Designing a minibinder against a PIN family protein from Chloroflexota

The starting design is a minibinder of 66 residues with three helices, and the predictions cannot place it on its target with any confidence. That target is a putative toxin component of a toxin-antitoxin system, a PIN family protein from Chloroflexota.

The target sequence, which may be one domain of the protein: MRIAIDTNVLIAAVTRPGGTSARIVQTWLDGRLEVVASTATIREVELVLGAGWLARMVSPEVIEVLLEALRTRSVFIEQPPRILDLRLKDAGDLRLVEAAVAGGARYIVTTDREFLRARGYADVEFVTPAEFERLLGETGGQ

The starting binder sequence: GKMSLREILESVLEERDDPDDEEVLAKAFTKLYIKDYVDDGKVSDDEIDRALFIFRLLYRQYKYRQ

In silico complex, binder last:
Amino acid sequence: MRIAIDTNVLIAAVTRPGGTSARIVQTWLDGRLEVVASTATIREVELVLGAGWLARMVSPEVIEVLLEALRTRSVFIEQPPRILDLRLKDAGDLRLVEAAVAGGARYIVTTDREFLRARGYADVEFVTPAEFERLLGETGGQ
Amino acid sequence: GKMSLREILESVLEERDDPDDEEVLAKAFTKLYIKDYVDDGKVSDDEIDRALFIFRLLYRQYKYRQ
Repeated sequence: MRIAIDTNVLIAAVTRPGGTSARIVQTWLDGRLEVVASTATIREVELVLGAGWLARMVSPEVIEVLLEALRTRSVFIEQPPRILDLRLKDAGDLRLVEAAVAGGARYIVTTDREFLRARGYADVEFVTPAEFERLLGETGGQ
Repeated sequence: GKMSLREILESVLEERDDPDDEEVLAKAFTKLYIKDYVDDGKVSDDEIDRALFIFRLLYRQYKYRQ
């Protein structure tokens, strides 16, 4: 199964290692999920996870390894086509949808309320980490 | 003075007769992580979960590079 992951879910994974977001990242790194990324979405992750406040909570080595995994183990779409008919307030959220669509992701895993109110775009559904984990347990990760 | 997380992983990998038993490696990593990174008397389920997550992240990336 192929997904895209919101930057805030990656933050939750590294700051709450016993939580749902951490289990989703582990499932990806175990080879049981494919994760879509693009130049723009990886750049956002670099900027957000490079923030000084996060370094007080999480070892820089952990952040470096996560970024390396995104660069080398993702389904990488360098420059996804722009989506002109979708209005999101955050340009990073739009870049994530563009990557997800171009990469053939079935879900975007997110905690963002604007995403969750929209419920989806094209064949891509927007779900919380908790919703996604339930879907994996019930459907065998289709 | 404390070991980096990569140094802990390398130490655990060098000292194992069975380097492919992930559970054994995870336990050894967690013991060294707690010794260097967790103050005495402050070991909790949260710190153990952190050690296990860190181990899996580093080890999975190490295995991928092989």

Every structure and every effect on binding described here is a computed estimate, not a measurement. Each trial makes substitutions in the reference, meaning the best design so far, and is judged against it. Residues belong to the binder unless they are marked as the target's.

Trial 1. Is any binding penalty predicted from phenylalanine in place of Tyr33 and lysine in place of Arg60?

Result: Yes, a penalty. Position 33 in helix 2 loses a hydroxyl group, while position 60 in helix 3 keeps its positive charge. Neither design has a reliable placement, so contacts cannot explain the difference. The starting design remains the reference.

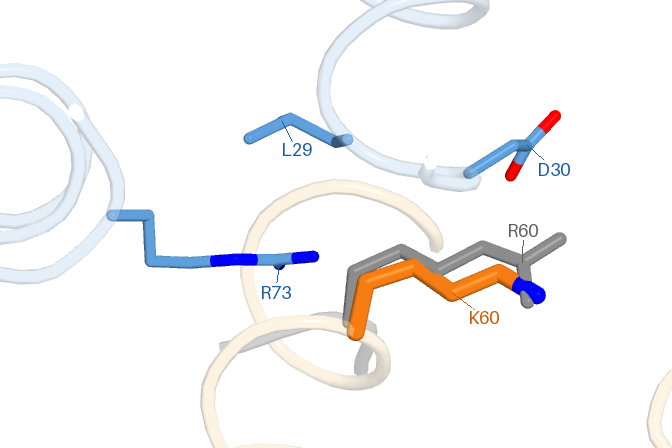
Lysine in place of Arg60, with the old side chain gray, the new one orange, and target Leu29, Asp30 and Arg73 blue. In every panel, a dashed line is a polar contact in that particular model; only those that persist from model to model count as bonds in the text.

Trial 2. Does predicted binding get worse or better with lysine in place of Arg60 and asparagine in place of Arg65?

Result: Far better, most likely. The binder now takes up a definite position with helix 3 against the target. Lys60 forms a salt bridge with target Asp30, and Asn65 hydrogen bonds to target Glu68, so each new side chain finds an acidic partner. Neither substitution is tested alone, so the credit belongs to the pair. Both are carried into the new reference.

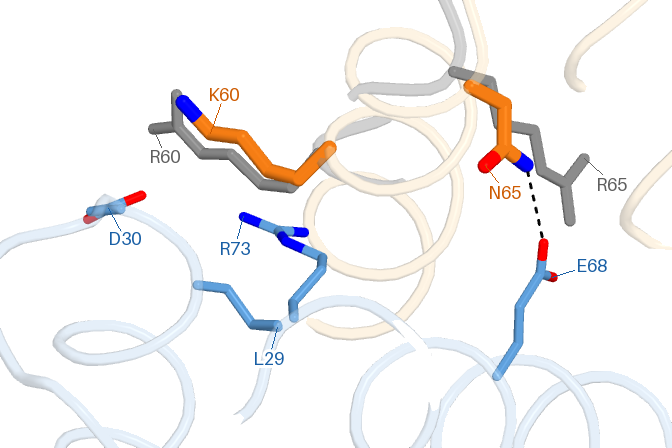
Lysine in place of Arg60 and asparagine in place of Arg65, with target Leu29, Asp30, Glu68 and Arg73.

Trial 3. How would you characterise the outcome of histidine in place of Gln61 and serine in place of Tyr64?

Result: Severely impaired binding is predicted. In the reference, Gln61 lies against target Val65, Glu68 and Ala69 and hydrogen bonds to target Thr72. Tyr64 rests on target Thr72 and Arg73 and bonds to that threonine's backbone. The variant has no dependable placement, perhaps because this end of helix 3 loses its hold, and it is discarded.

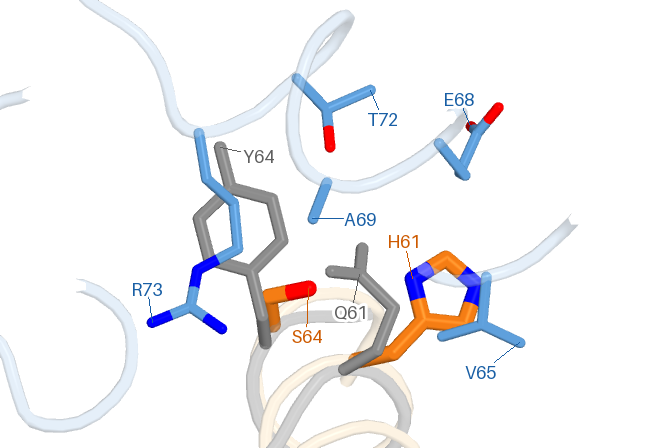
Histidine in place of Gln61 and serine in place of Tyr64, with target Val65, Glu68, Ala69, Thr72 and Arg73.

Trial 4. Is any binding penalty expected from proline in place of Arg50 and methionine in place of Gln61?

Result: Yes, a large one. Pro50 still touches target Pro17 but loses arginine's hydrogen bond to the backbone of target Thr15. Met61 keeps glutamine's packing and reaches target Arg73, yet gives up the bond to target Thr72. Either lost bond could matter, as could proline's tendency to disturb a helix. The reference stands.

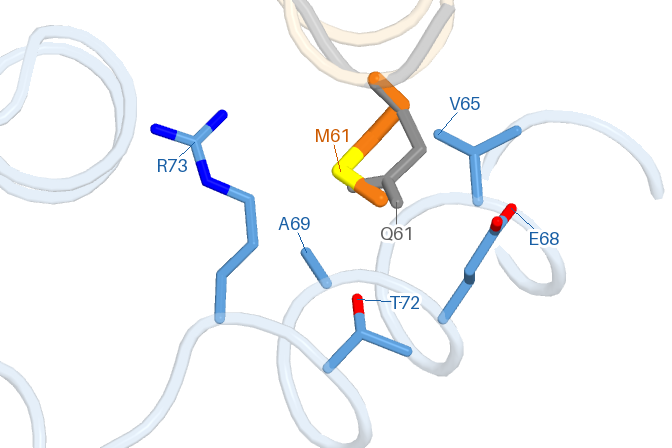
Methionine in place of Gln61, with target Val65, Glu68, Ala69, Thr72 and Arg73.

Trial 5. Does modelled binding get worse or better with tyrosine in place of Asp49?

Result: Far worse, most likely. Asp49, early in helix 3, sits against Gly18 in a target loop, whereas the tyrosine variant cannot be placed reliably. Glycine lets a partner come very close to the backbone, so there may be too little room for an aromatic ring. Asp49 stays.

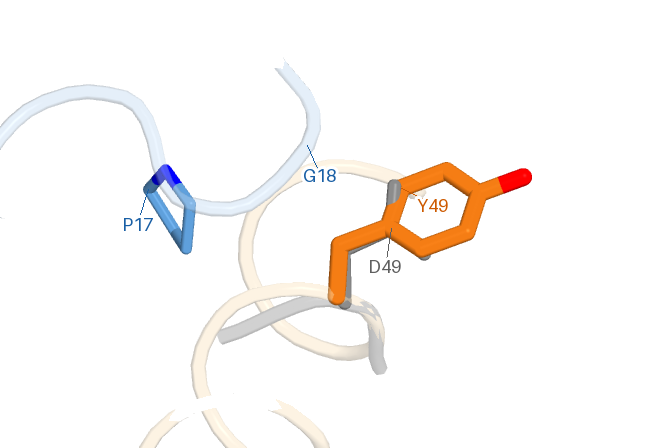
Tyrosine in place of Asp49, overlaid on the reference's pose, with target Pro17 and Gly18.

Trial 6. What is the binding outcome of serine in place of Arg50 and arginine in place of Asn65?

Result: Impaired binding is predicted. Ser50 only grazes target Pro17 and lacks the bond to the backbone of target Thr15. Arg65 turns the hydrogen bond with target Glu68 into a salt bridge, which looks favorable. The shortened side chain at position 50 is therefore the likelier cause, though it is not isolated. Neither substitution is kept.

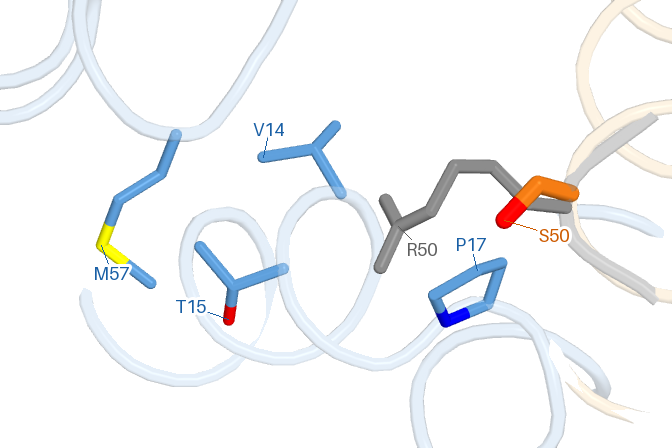
Serine in place of Arg50, with target Val14, Thr15, Pro17 and Met57.

Trial 7. Is any binding penalty predicted from threonine in place of Ser4?

Result: None to speak of, and no bonus either. This loop residue just ahead of helix 1 only brushes target Glu61, whether it is serine or threonine. The extra methyl group apparently finds little to do at the rim of the interface, and the reference keeps Ser4.

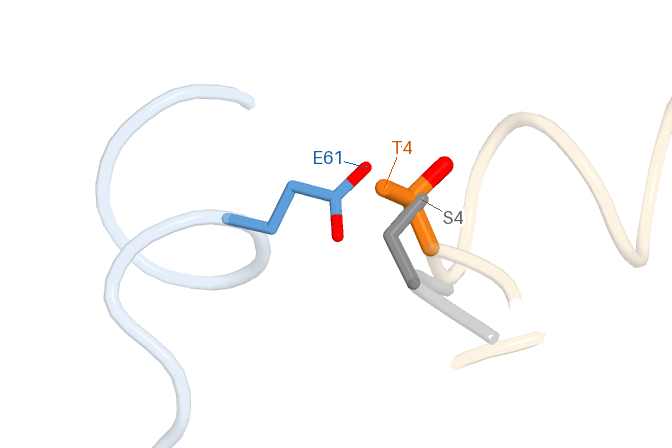
Threonine in place of Ser4, with target Glu61.

Trial 8. Is binding expected to get worse or better with tyrosine in place of Arg56?

Result: Far worse, by prediction. Arg56 in helix 3 leans on target Gln26, and with tyrosine there the binder has no settled position. Target Asp30 is nearby, so a flexible, positively charged side chain plausibly suits this spot better than a rigid, neutral ring. The reference is unchanged.

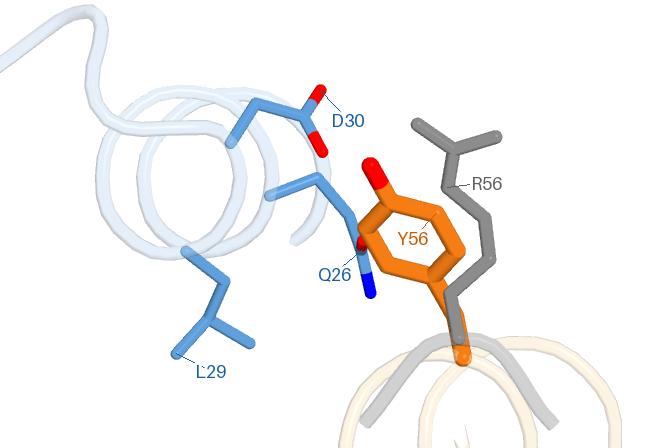
Tyrosine in place of Arg56, overlaid on the reference's pose, with target Gln26, Leu29 and Asp30.

Trial 9. How would you characterise the outcome of leucine in place of Phe53 and serine in place of Asn65?

Result: Greatly impaired binding is computed, with no trustworthy placement. Phe53 in helix 3 covers a largely nonpolar patch made of target Val14, Pro17, Ala22, Val25 and Gln26. Leucine may be too small to fill it, and serine may fall short of target Glu68, which Asn65 reaches. The two effects cannot be separated, and both substitutions are dropped.

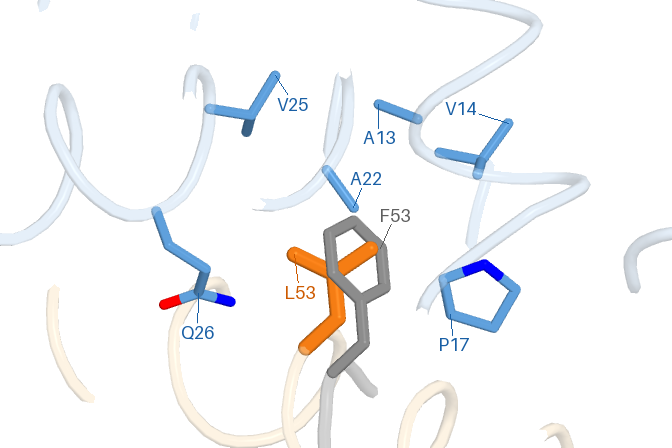
Leucine in place of Phe53, with target Ala13, Val14, Pro17, Ala22, Val25 and Gln26.

Trial 10. Is any binding penalty expected from histidine in place of Arg6 and isoleucine in place of Leu57?

Result: Yes, a heavy one, and the binder's position becomes uncertain. Arg6 in helix 1 bonds to target Glu61 through its backbone, which histidine could in principle also do. Leu57 in helix 3 nestles among target Leu29, Val62 and Val65. Isoleucine branches closer to the backbone and may fit there poorly, although a paired trial cannot establish this. The reference stands.

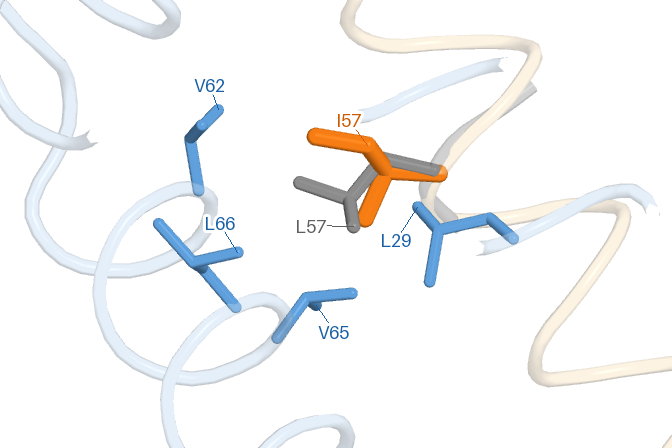
Isoleucine in place of Leu57, with target Leu29, Val62, Val65 and Leu66.

Trial 11. Does predicted binding get worse or better with arginine in place of Tyr64?

Result: Far worse, most likely. The substitution removes the ring that rests on target Thr72 and Arg73, and no reliable arrangement of the complex remains. A reasonable inference is that a full positive charge is unwelcome beside target Arg73. The variant is set aside.

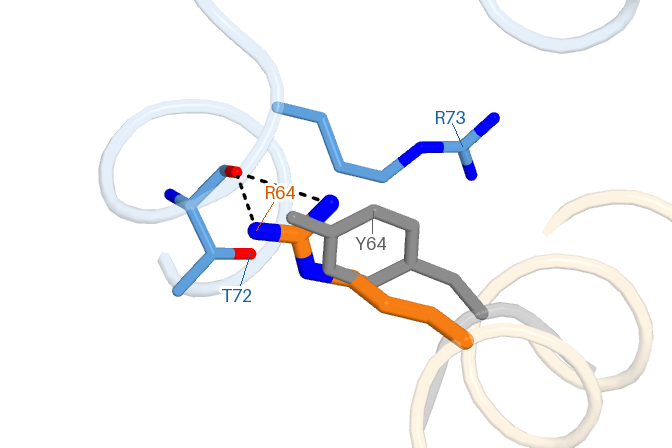
Arginine in place of Tyr64, with target Thr72 and Arg73.

Trial 12. What is the binding outcome of lysine in place of Arg56 and histidine in place of Tyr64?

Result: Improved binding is predicted. Where Arg56 touches only target Gln26, Lys56 lies along target Gln26, Leu29 and Asp30 and forms a salt bridge with the aspartate. His64 stays against target Arg73 but loses the contacts with target Thr72. Elsewhere, Leu57 gains contact with target Leu66, while Glu22 in helix 2 comes near target Asp30, a possible repulsion. The new salt bridge is an appealing explanation, but neither substitution is tested alone. Both enter the new reference.

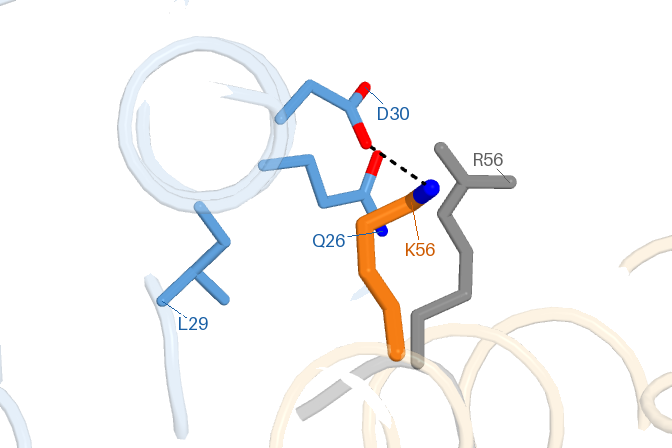
Lysine in place of Arg56, with target Gln26, Leu29 and Asp30.

Trial 13. Is any binding penalty predicted from glutamine in place of Phe53 and histidine in place of Asn65?

Result: Yes, a large one, and the variant lacks a clear placement. Polar glutamine is probably a poor match for the patch under Phe53, which now includes target Ala13. Histidine may also fail to reproduce the bond from Asn65 to target Glu68. As in trial 9, the two positions change together, so neither takes the blame alone. The reference is retained.

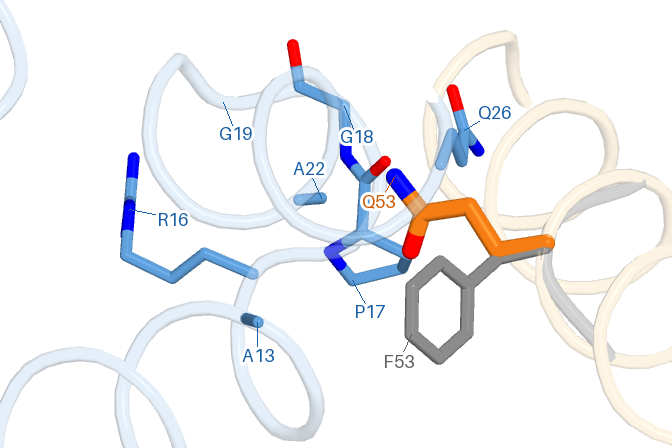
Glutamine in place of Phe53, overlaid on the reference's pose, with target residues including Ala13, Pro17, Ala22 and Gln26.

Trial 14. Does modelled binding get worse or better with asparagine in place of Lys56?

Result: Worse, most likely. Asn56 still hydrogen bonds to target Asp30, but the salt bridge is gone, along with the packing against target Gln26 and Leu29. This single substitution suggests that lysine is useful both for its charge and for its long hydrocarbon stem. Lys56 stays.

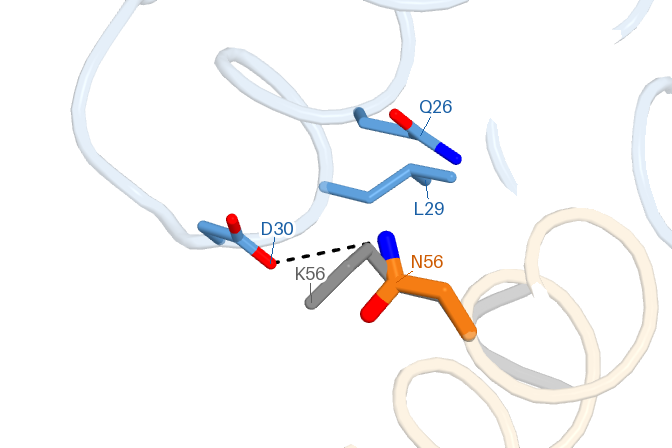
Asparagine in place of Lys56, with target Gln26, Leu29 and Asp30.

Trial 15. How would you characterise the outcome of asparagine in place of Gly41 and alanine in place of His64?

Result: Impaired binding is expected. Loop position 41 makes no lasting contact with the target in either form, and Ala64 touches target Arg73 as histidine does. The contacts thus offer no clear explanation. Alanine may present less surface, or the loop may need glycine's flexibility. Neither substitution is carried forward.

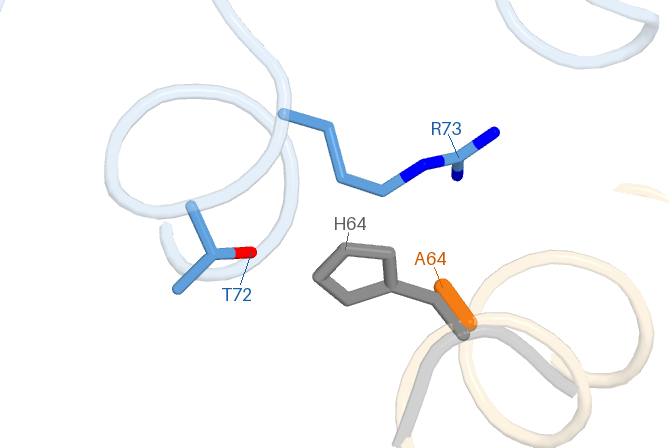
Alanine in place of His64, with target Thr72 and Arg73.

Trial 16. Is any binding penalty expected from phenylalanine in place of Leu58?

Result: None; it is a predicted bonus. Leu58 in helix 3 reaches only target Val65, whereas Phe58 spreads across target Glu61, Val62 and Val65. The larger ring probably buries more nonpolar surface on this target helix. As the only substitution it earns the credit, and the variant becomes the reference.

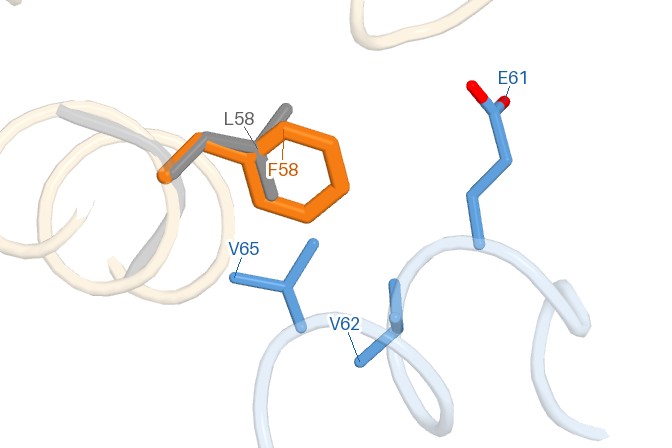
Phenylalanine in place of Leu58, with target Glu61, Val62 and Val65.

Trial 17. Does predicted binding get worse or better with threonine in place of Ser4 and lysine in place of Arg6?

Result: Most likely neither. Position 4 again just skims target Glu61, and Lys6 makes the same backbone hydrogen bond to that residue as Arg6. A bond made by the main chain is presumably indifferent to so mild a change of side chain. The reference stays as it is.

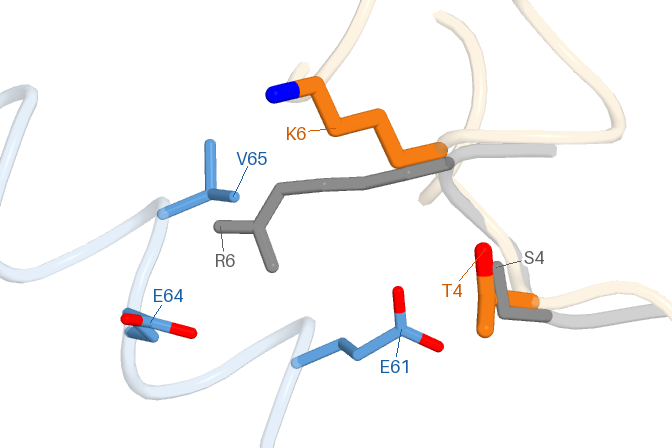
Threonine in place of Ser4 and lysine in place of Arg6, with target Glu61, Glu64 and Val65.

Trial 18. What is the binding outcome of arginine in place of Leu57?

Result: Severely impaired binding is predicted. Leu57 sits among target Leu29, Val62, Val65 and Leu66, and the arginine variant finds no convincing position. Burying a long, charged side chain in this hydrophobic cluster is probably costly. Leu57 is kept.

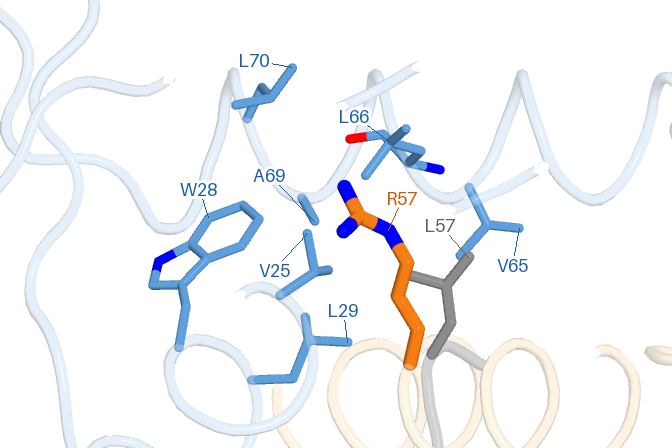
Arginine in place of Leu57, overlaid on the reference's pose, with target residues including Val25, Leu29, Val65 and Leu66.

The best design overall is the one from trial 16, which has a confidently modelled interface and is predicted to bind far better than the start. It carries lysine in place of both Arg56 and Arg60, phenylalanine in place of Leu58, histidine in place of Tyr64 and asparagine in place of Arg65.

Its sequence: GKMSLREILESVLEERDDPDDEEVLAKAFTKLYIKDYVDDGKVSDDEIDRALFIFKLFYKQYKHNQ

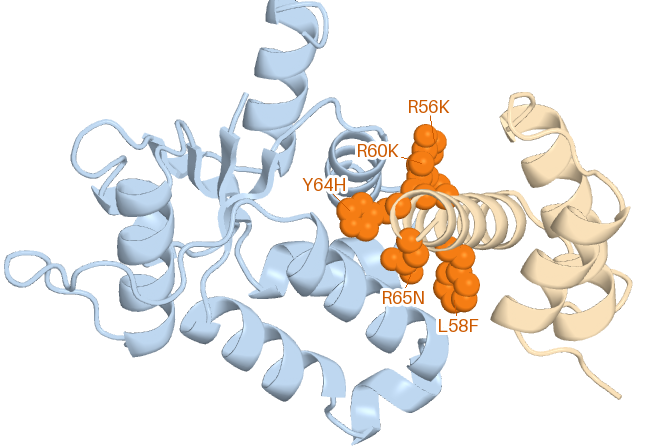
The whole final complex, with the target pale blue, the binder pale orange and the side chains that differ from the start as orange spheres.

The predictions favor a binder that presents helix 3 with a hydrophobic middle. Phe53 supplies an aromatic ring for the patch around target Val14, Pro17 and Val25. Leu57 fits between target Leu29, Val62, Val65 and Leu66, Ile54 touches target Val62, and position 58 does better with phenylalanine than leucine. Alongside this core, lysines at positions 56 and 60 pair with target Asp30.

Polar residues hold the ends of the helix in the favored design. At one end, compact Asp49 meets target Gly18, and long Arg50 bonds to the backbone of target Val14 and Thr15. At the other, Gln61 and Asn65 hydrogen bond to target Thr72 and Glu68 respectively, and the ring of His64 rests on target Arg73. Helix 1 adds backbone bonds from Leu5 and Arg6 to target Glu61, and the mild substitutions of trial 17 make little difference there.

The predictions most clearly disfavor tyrosine at position 49 or 56, asparagine at 56, and arginine at 57 or 64. Replacing Arg50, Phe53 or Gln61, or putting isoleucine at 57, also looks unfavorable, although that evidence comes only from paired substitutions.